# Designing a nanobody against an Oscillospiraceae Se/S carrier-like protein

The target is a putative Se/S carrier protein-like domain-containing protein from Oscillospiraceae.

Target sequence, possibly one domain of the protein: MNDAYLMISFENTHSAIQTERLLEPHFKVATMPTLRTVTQSCGISLRLAAEDYELARKMVAESGLSPEMYAIYLVDSNKNVLELSK

Starting nanobody, numbered sequentially along the chain: QVQLQESGGGLVQAGGSLRLSCAAAGRTSSLNVMGWFRQAPGKEREFVGTMFLSSGSTYYADSVKGRFIISRDNAKNTVYLQMNSLKPEDTAVYYCAARARRDARDLGFQYWGQGTQVTVSS

All structures and effects here are computed rather than measured, with each outcome drawn from comparing the scores of predicted interfaces.

## The CDR3 and CDR2 loops

What happens when F109W enlarges an aromatic ring in the binder's CDR3? The mutant scores below the starting design, our first template. Phe109 rests against target Leu82, whereas the tryptophan version cannot be placed reliably on the target. The larger ring may fit poorly, but the uncertain structure cannot confirm that.

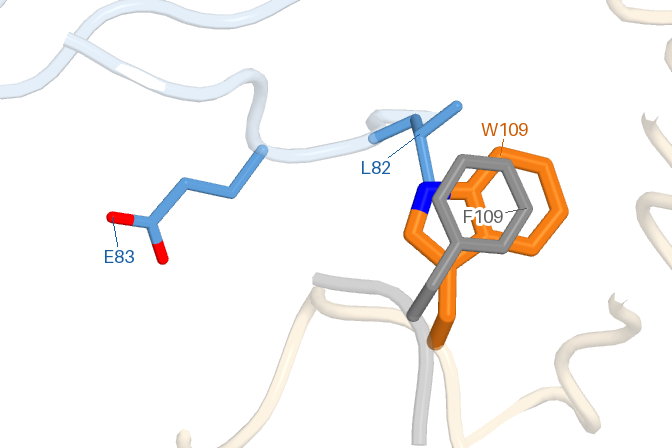
F109W near target Leu82 and Glu83, with the old side chain in gray, the new one in orange and target residues in blue. Here and below, any dashes link polar atoms that lie close in one sampled model; the discussion ignores those that don't recur across predictions.

Does removing a hydroxyl from CDR2 with Y59F matter? The mutant scores level with the template, which stays. Like tyrosine, phenylalanine lies against target Leu74, and it also reaches Ala50 and Glu51. The hydroxyl seems dispensable in this design.

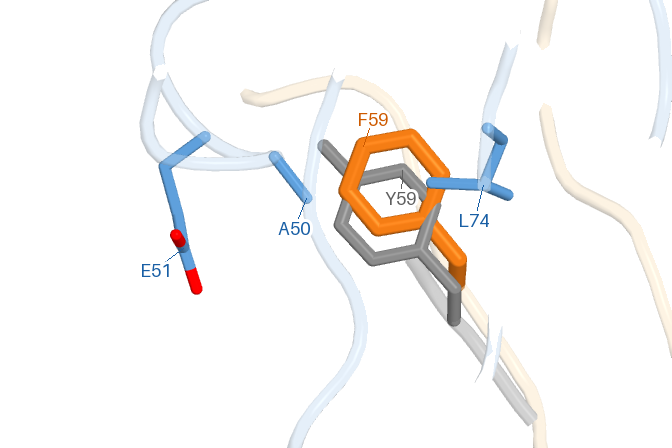
Y59F with target Ala50, Glu51 and Leu74.

What does an extra methyl group do in S57T, also in CDR2? It is predicted to improve binding, and the mutant becomes the template. Ser57 has no lasting contact, but threonine meets target Asn2, Ala4 and Asp76, while binder Phe52 gains contact with target Val81. The methyl plausibly fills space at the interface edge without sacrificing the hydroxyl.

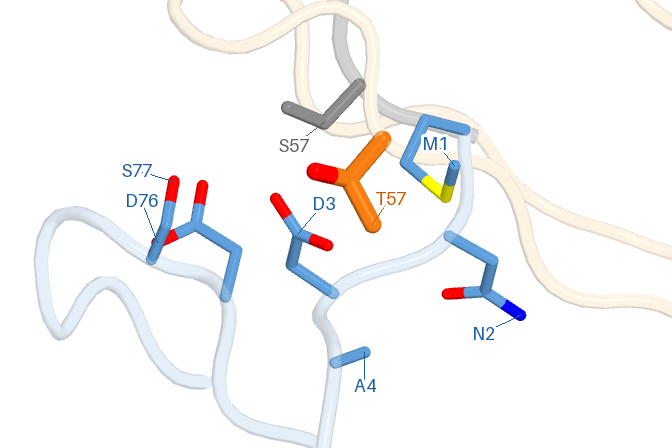
S57T with target residues including Asn2, Ala4 and Asp76.

Can an amide replace a nearby CDR2 hydroxyl, as in S55N? This mutant is inferior by the score. Ser55 hydrogen-bonds to target Asp76, while asparagine bonds to Ser77 instead. Binder Phe52 and Leu107 also lose target Val81, and Thr57 loses Asn2. A short hydroxyl side chain probably suits the aspartate better.

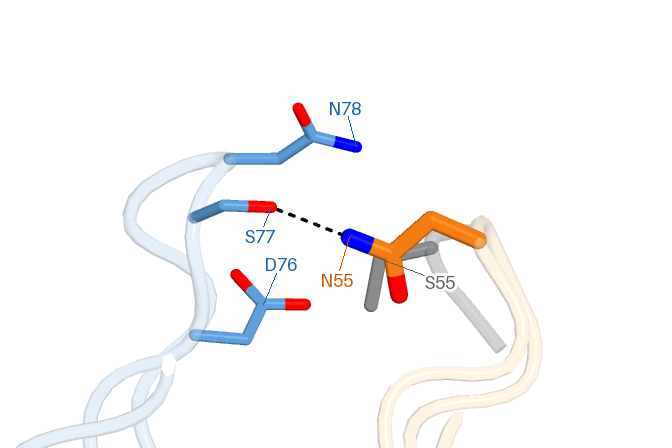
S55N with target Asp76, Ser77 and Asn78.

## CDR3 from position 106 to 109

How does D106F, trading an acid for a ring, fare? Predicted binding is essentially unchanged, so the template stays. Binder Asp106 sits near the like charge of target Glu83. Phenylalanine removes that pairing but finds no consistent partner, and binder Thr57 loses target Asn2. Any relief from repulsion brings no net gain.

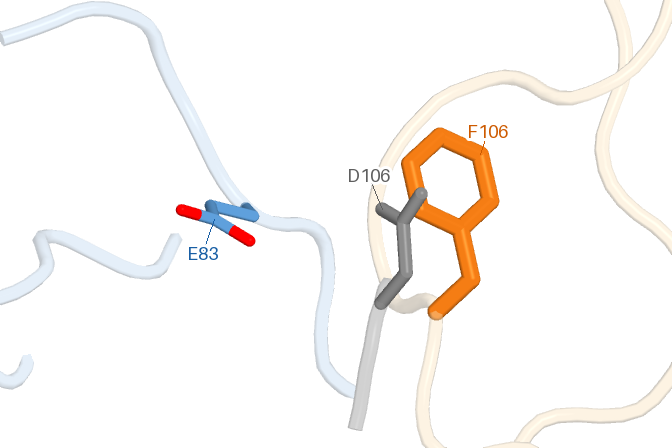
D106F with target Glu83.

What about introducing an acid with G108E? The substitution is predicted to impair binding severely. Binder Gly108 only grazes target Leu82 and Glu83, and with glutamate the arrangement of the complex becomes uncertain. Crowding or repulsion from Glu83 could be responsible.

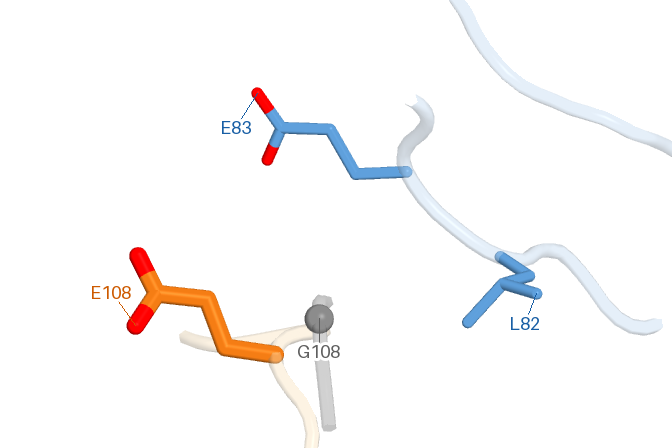
G108E with target Leu82 and Glu83.

Is the small, neutral G108A any different? It also scores below the template, though by less. Alanine just brushes target Glu83, while binder Phe52 and Leu107 lose target Val81 and Thr57 loses Asn2. Charge cannot explain both results, so this position probably needs glycine's small size or backbone freedom.

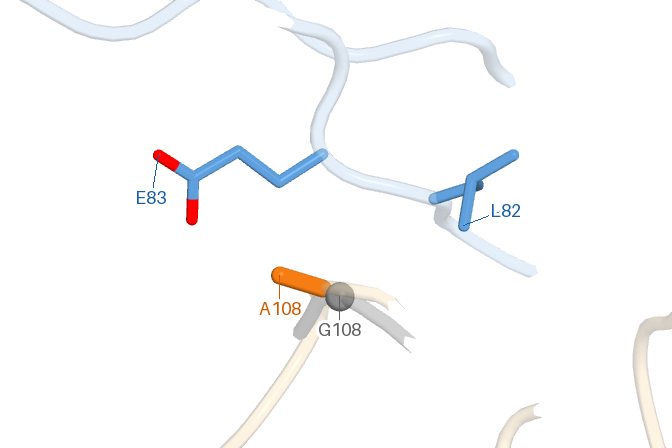
G108A with target Leu82 and Glu83.

What does a larger hydrophobic group do next door, in L107F? The mutant scores about the same as the template and is not kept. Binder Leu107 touches target Tyr73 and Val81 and forms a backbone-to-backbone hydrogen bond with Glu83. Phenylalanine preserves these and adds packing against Thr37, Val38 and Glu83, while binder Arg101 gains a hydrogen bond to target Asn80. The extra contacts bring no evident benefit.

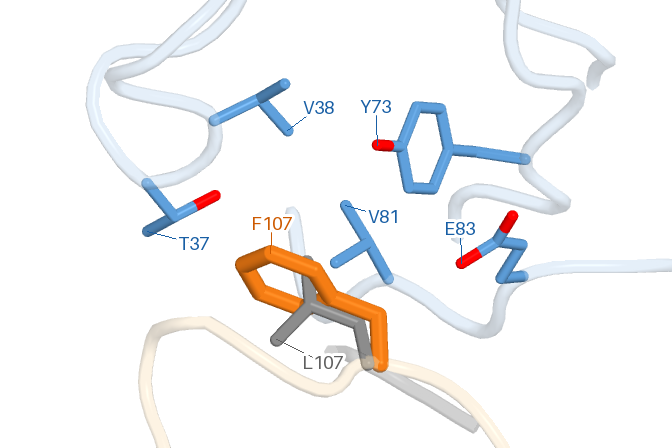
L107F with target Thr37, Val38, Tyr73, Val81 and Glu83.

And the reverse exchange, ring to branched chain, in F109L? It is predicted to destabilize the complex greatly. Where binder Phe109 covered target Leu82, the leucine mutant yields no dependable binding arrangement. Since tryptophan also scored lower, shape seems to matter beyond hydrophobicity.

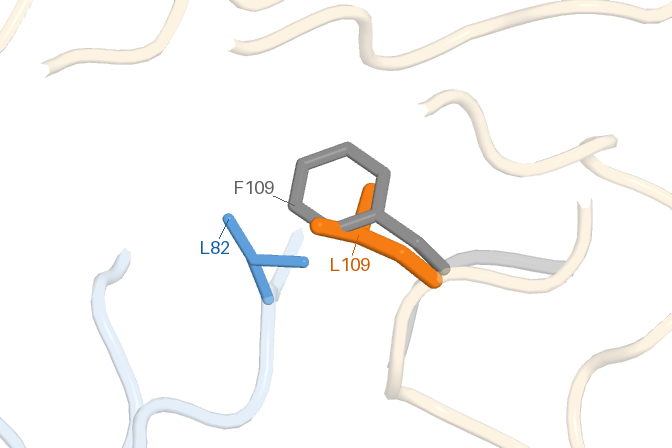
F109L with target Leu82.

## Around target Leu82

How does CDR2 respond to the larger ring of F52W? The mutant is inferior to the template by the score. Phe52 spans target Leu74, Asp76, Asn80, Val81 and Leu82, and tryptophan keeps all but Leu74. The hydrogen bonds from binder Ser54 to Asn80 and Ser55 to Asp76 disappear, as does Thr57's contact with Asn2. The bulk probably displaces the loop, and a salt bridge gained between binder Glu44 and target Arg57 does not compensate.

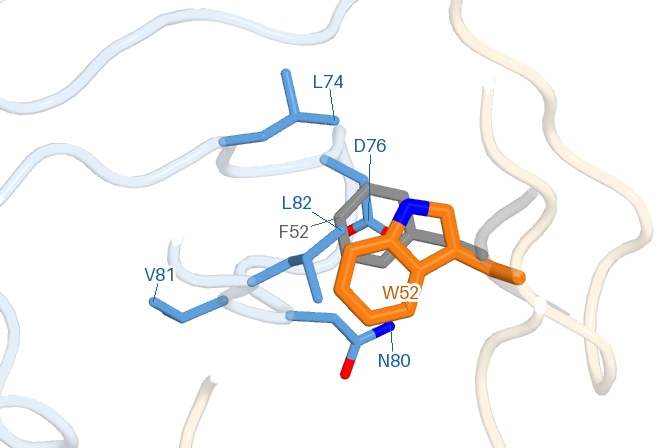
F52W with target Leu74, Asp76, Asn80, Val81 and Leu82.

What comes of adding one carbon in CDR1 with V33I? It is predicted to stabilize the complex, and this mutant is the new template. Both side chains touch target Leu82, and isoleucine may fill the space beside it more snugly. The gain comes even though binder Phe52 loses target Val81 and Thr57 loses Asn2, so neither contact appears essential.

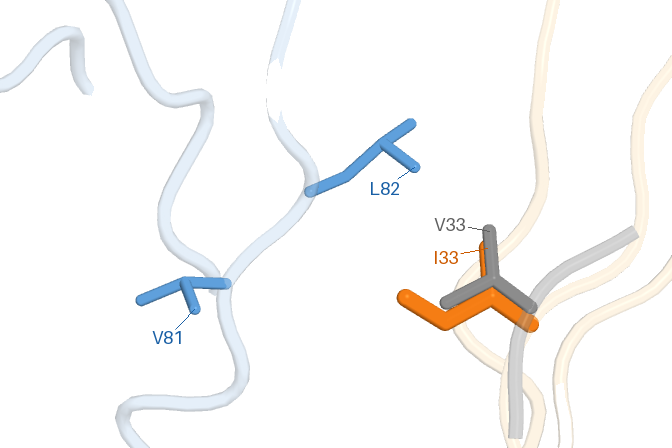
V33I with target Val81 and Leu82.

With Ile33 present, how does F109W behave? Again it scores below the template. This time tryptophan is modelled against target Leu82, just as phenylalanine is. The contacts do not explain the loss, but they show that reaching the same partner is not enough.

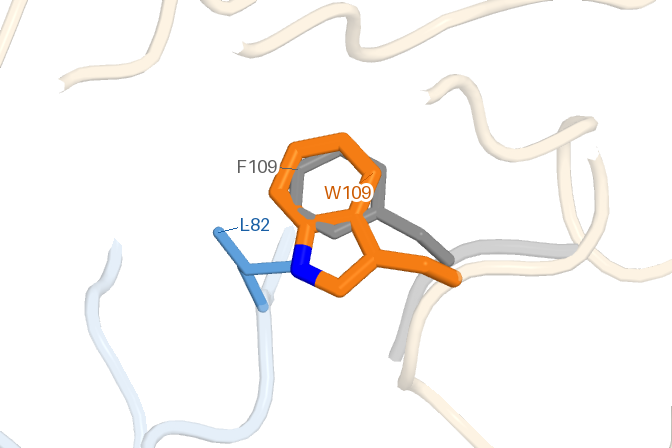
F109W on the Ile33 template, with target Leu82.

What if T50V swaps a CDR2 hydroxyl for a methyl? The substitution is predicted to impair binding. Threonine and valine are similar in shape and both contact target Leu82. Greater hydrophobicity does not help here, and the unchanged contacts leave the reason open.

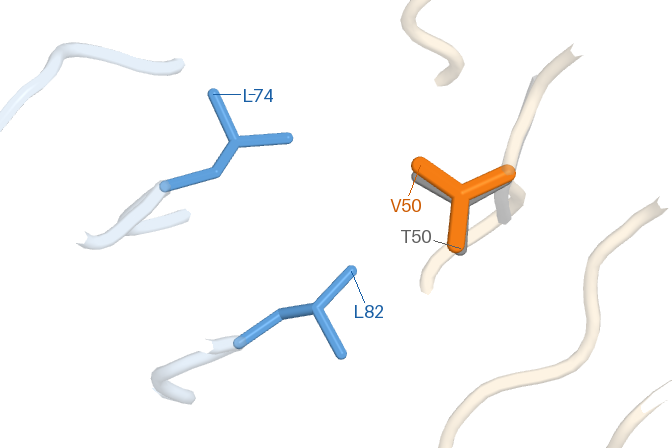
T50V with target Leu74 and Leu82.

What follows when R99Q removes a positive charge from CDR3? The mutant is far superior by the score and takes over as the template. Arginine and glutamine both hydrogen-bond to the backbone of target Val81, so the contacts alone do not account for the gain. A shorter, neutral side chain may make that bond at less cost in lost flexibility and displaced water.

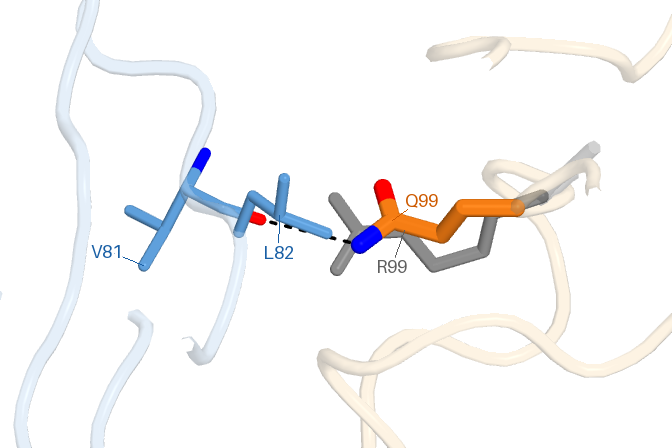
R99Q with target Val81 and Leu82.

## The aromatic side chains and their neighbours

Can a branched chain stand in for the CDR2 tyrosine, as in Y59I? The mutant scores below the template. Tyr59 now hydrogen-bonds to the backbone of target Ala50 and lies against Ala50, Tyr53 and Leu74. Isoleucine keeps the Ala50 and Leu74 packing and adds Ala4, but gives up the bond and Tyr53.

Elsewhere, binder Phe47 gains target Tyr53 and Leu84, and Lys65 forms a salt bridge with Glu51. Binder Ser54 loses its bond to target Asn78, and Asp62 moves away from the like-charged Glu54. Since phenylalanine was tolerated earlier, the ring may matter more than the hydroxyl, although the templates differ.

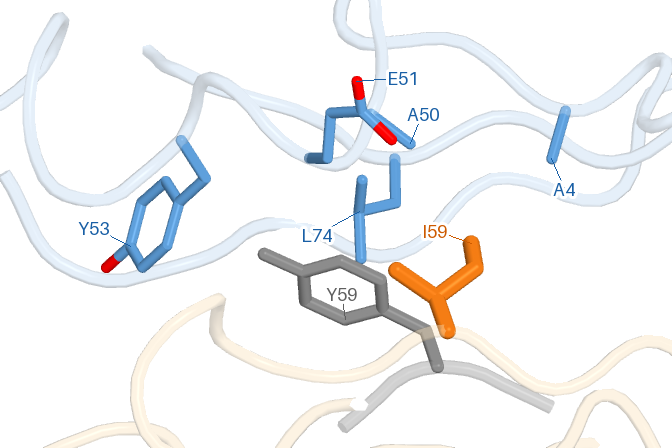
Y59I with target Ala4, Ala50, Glu51, Tyr53 and Leu74.

What does F109L do now that Gln99 and Ile33 are present? It is predicted to destabilize the complex, though less sharply than before. Leucine retains the contact with target Leu82, while binder Asp62 stops touching target Glu54. Phenylalanine's flat ring probably fits this spot better.

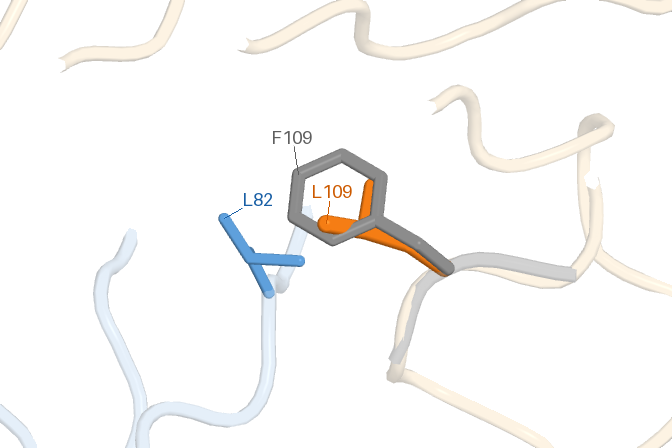
F109L on the Gln99 template, with target Leu82.

And T50V on this same template? It scores roughly level and is not carried forward. Valine touches target Leu82 as threonine does, while binder Phe52 loses that contact. The earlier penalty seems to depend on the surrounding design, but valine offers no advantage in either setting.

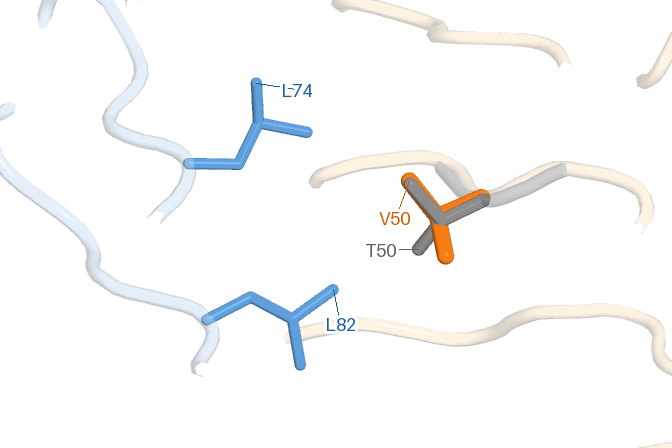
T50V on the Gln99 template, with target Leu74 and Leu82.

What does adding a hydroxyl in CDR2 with F52Y do? It is predicted to impair binding severely. Phe52 sits among target Leu74, Asp76, Asn80 and Leu82, whereas tyrosine holds no consistent contact. Binder Tyr59 also loses target Tyr53, and Asp62 leaves Glu54. Together with the tryptophan result, this suggests little room for anything larger than phenylalanine.

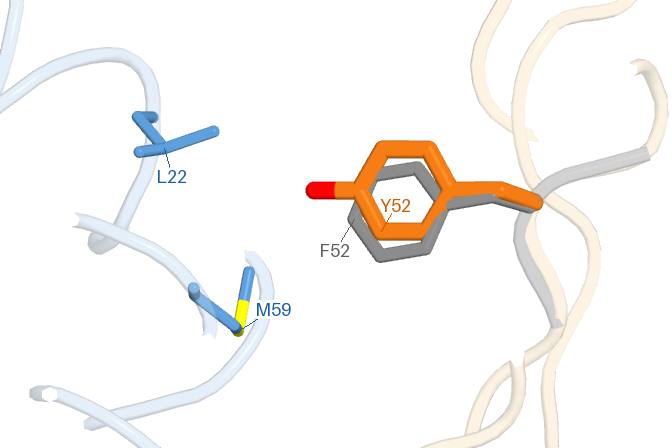
F52Y with target Leu22 and Met59, showing the old binder laid onto the new pose.

## What the target wants from a binder

The best design carries V33I/S57T/R99Q, scores far above the start and has a confidently predicted interface.

Its sequence is: QVQLQESGGGLVQAGGSLRLSCAAAGRTSSLNIMGWFRQAPGKEREFVGTMFLSSGTTYYADSVKGRFIISRDNAKNTVYLQMNSLKPEDTAVYYCAAQARRDARDLGFQYWGQGTQVTVSS

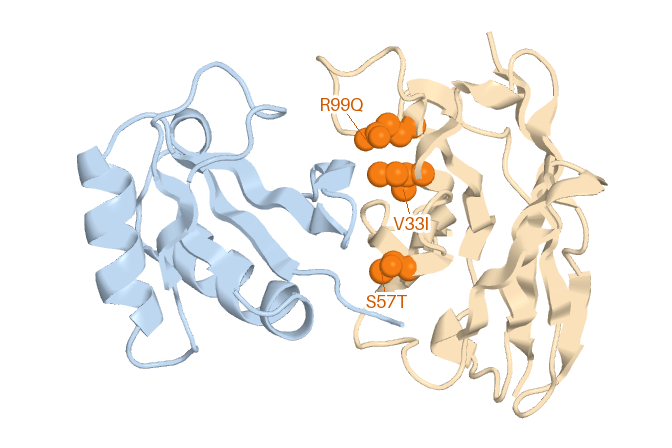
The final complex, with the target in pale blue, the binder in pale orange and side chains that differ from the start as orange spheres.

The predictions favor a closely fitted, largely hydrophobic cluster around target Leu82, built from binder Ile33, Thr50, Phe52 and Phe109. Both phenylalanines outscore every replacement tried. Beside them, an aromatic ring at 59 suits target Leu74 and its neighbours, and position 107 accepts leucine or phenylalanine while its backbone pairs with target Glu83.

For the polar contacts, the predictions favor neutral Gln99 against the backbone of target Val81 and a short serine at 55 against Asp76, with Ser54 bonding to Asn78 and Asn80. Threonine is preferred to serine at 57, although its contacts are not a steady feature of the final interface.

The changes to avoid, by these predictions, are enlarging Phe52, resizing Phe109, lengthening Ser55, losing the ring at 59 and adding a side chain at Gly108. Extra contacts or the removal of a like-charge pair do not by themselves earn a better score.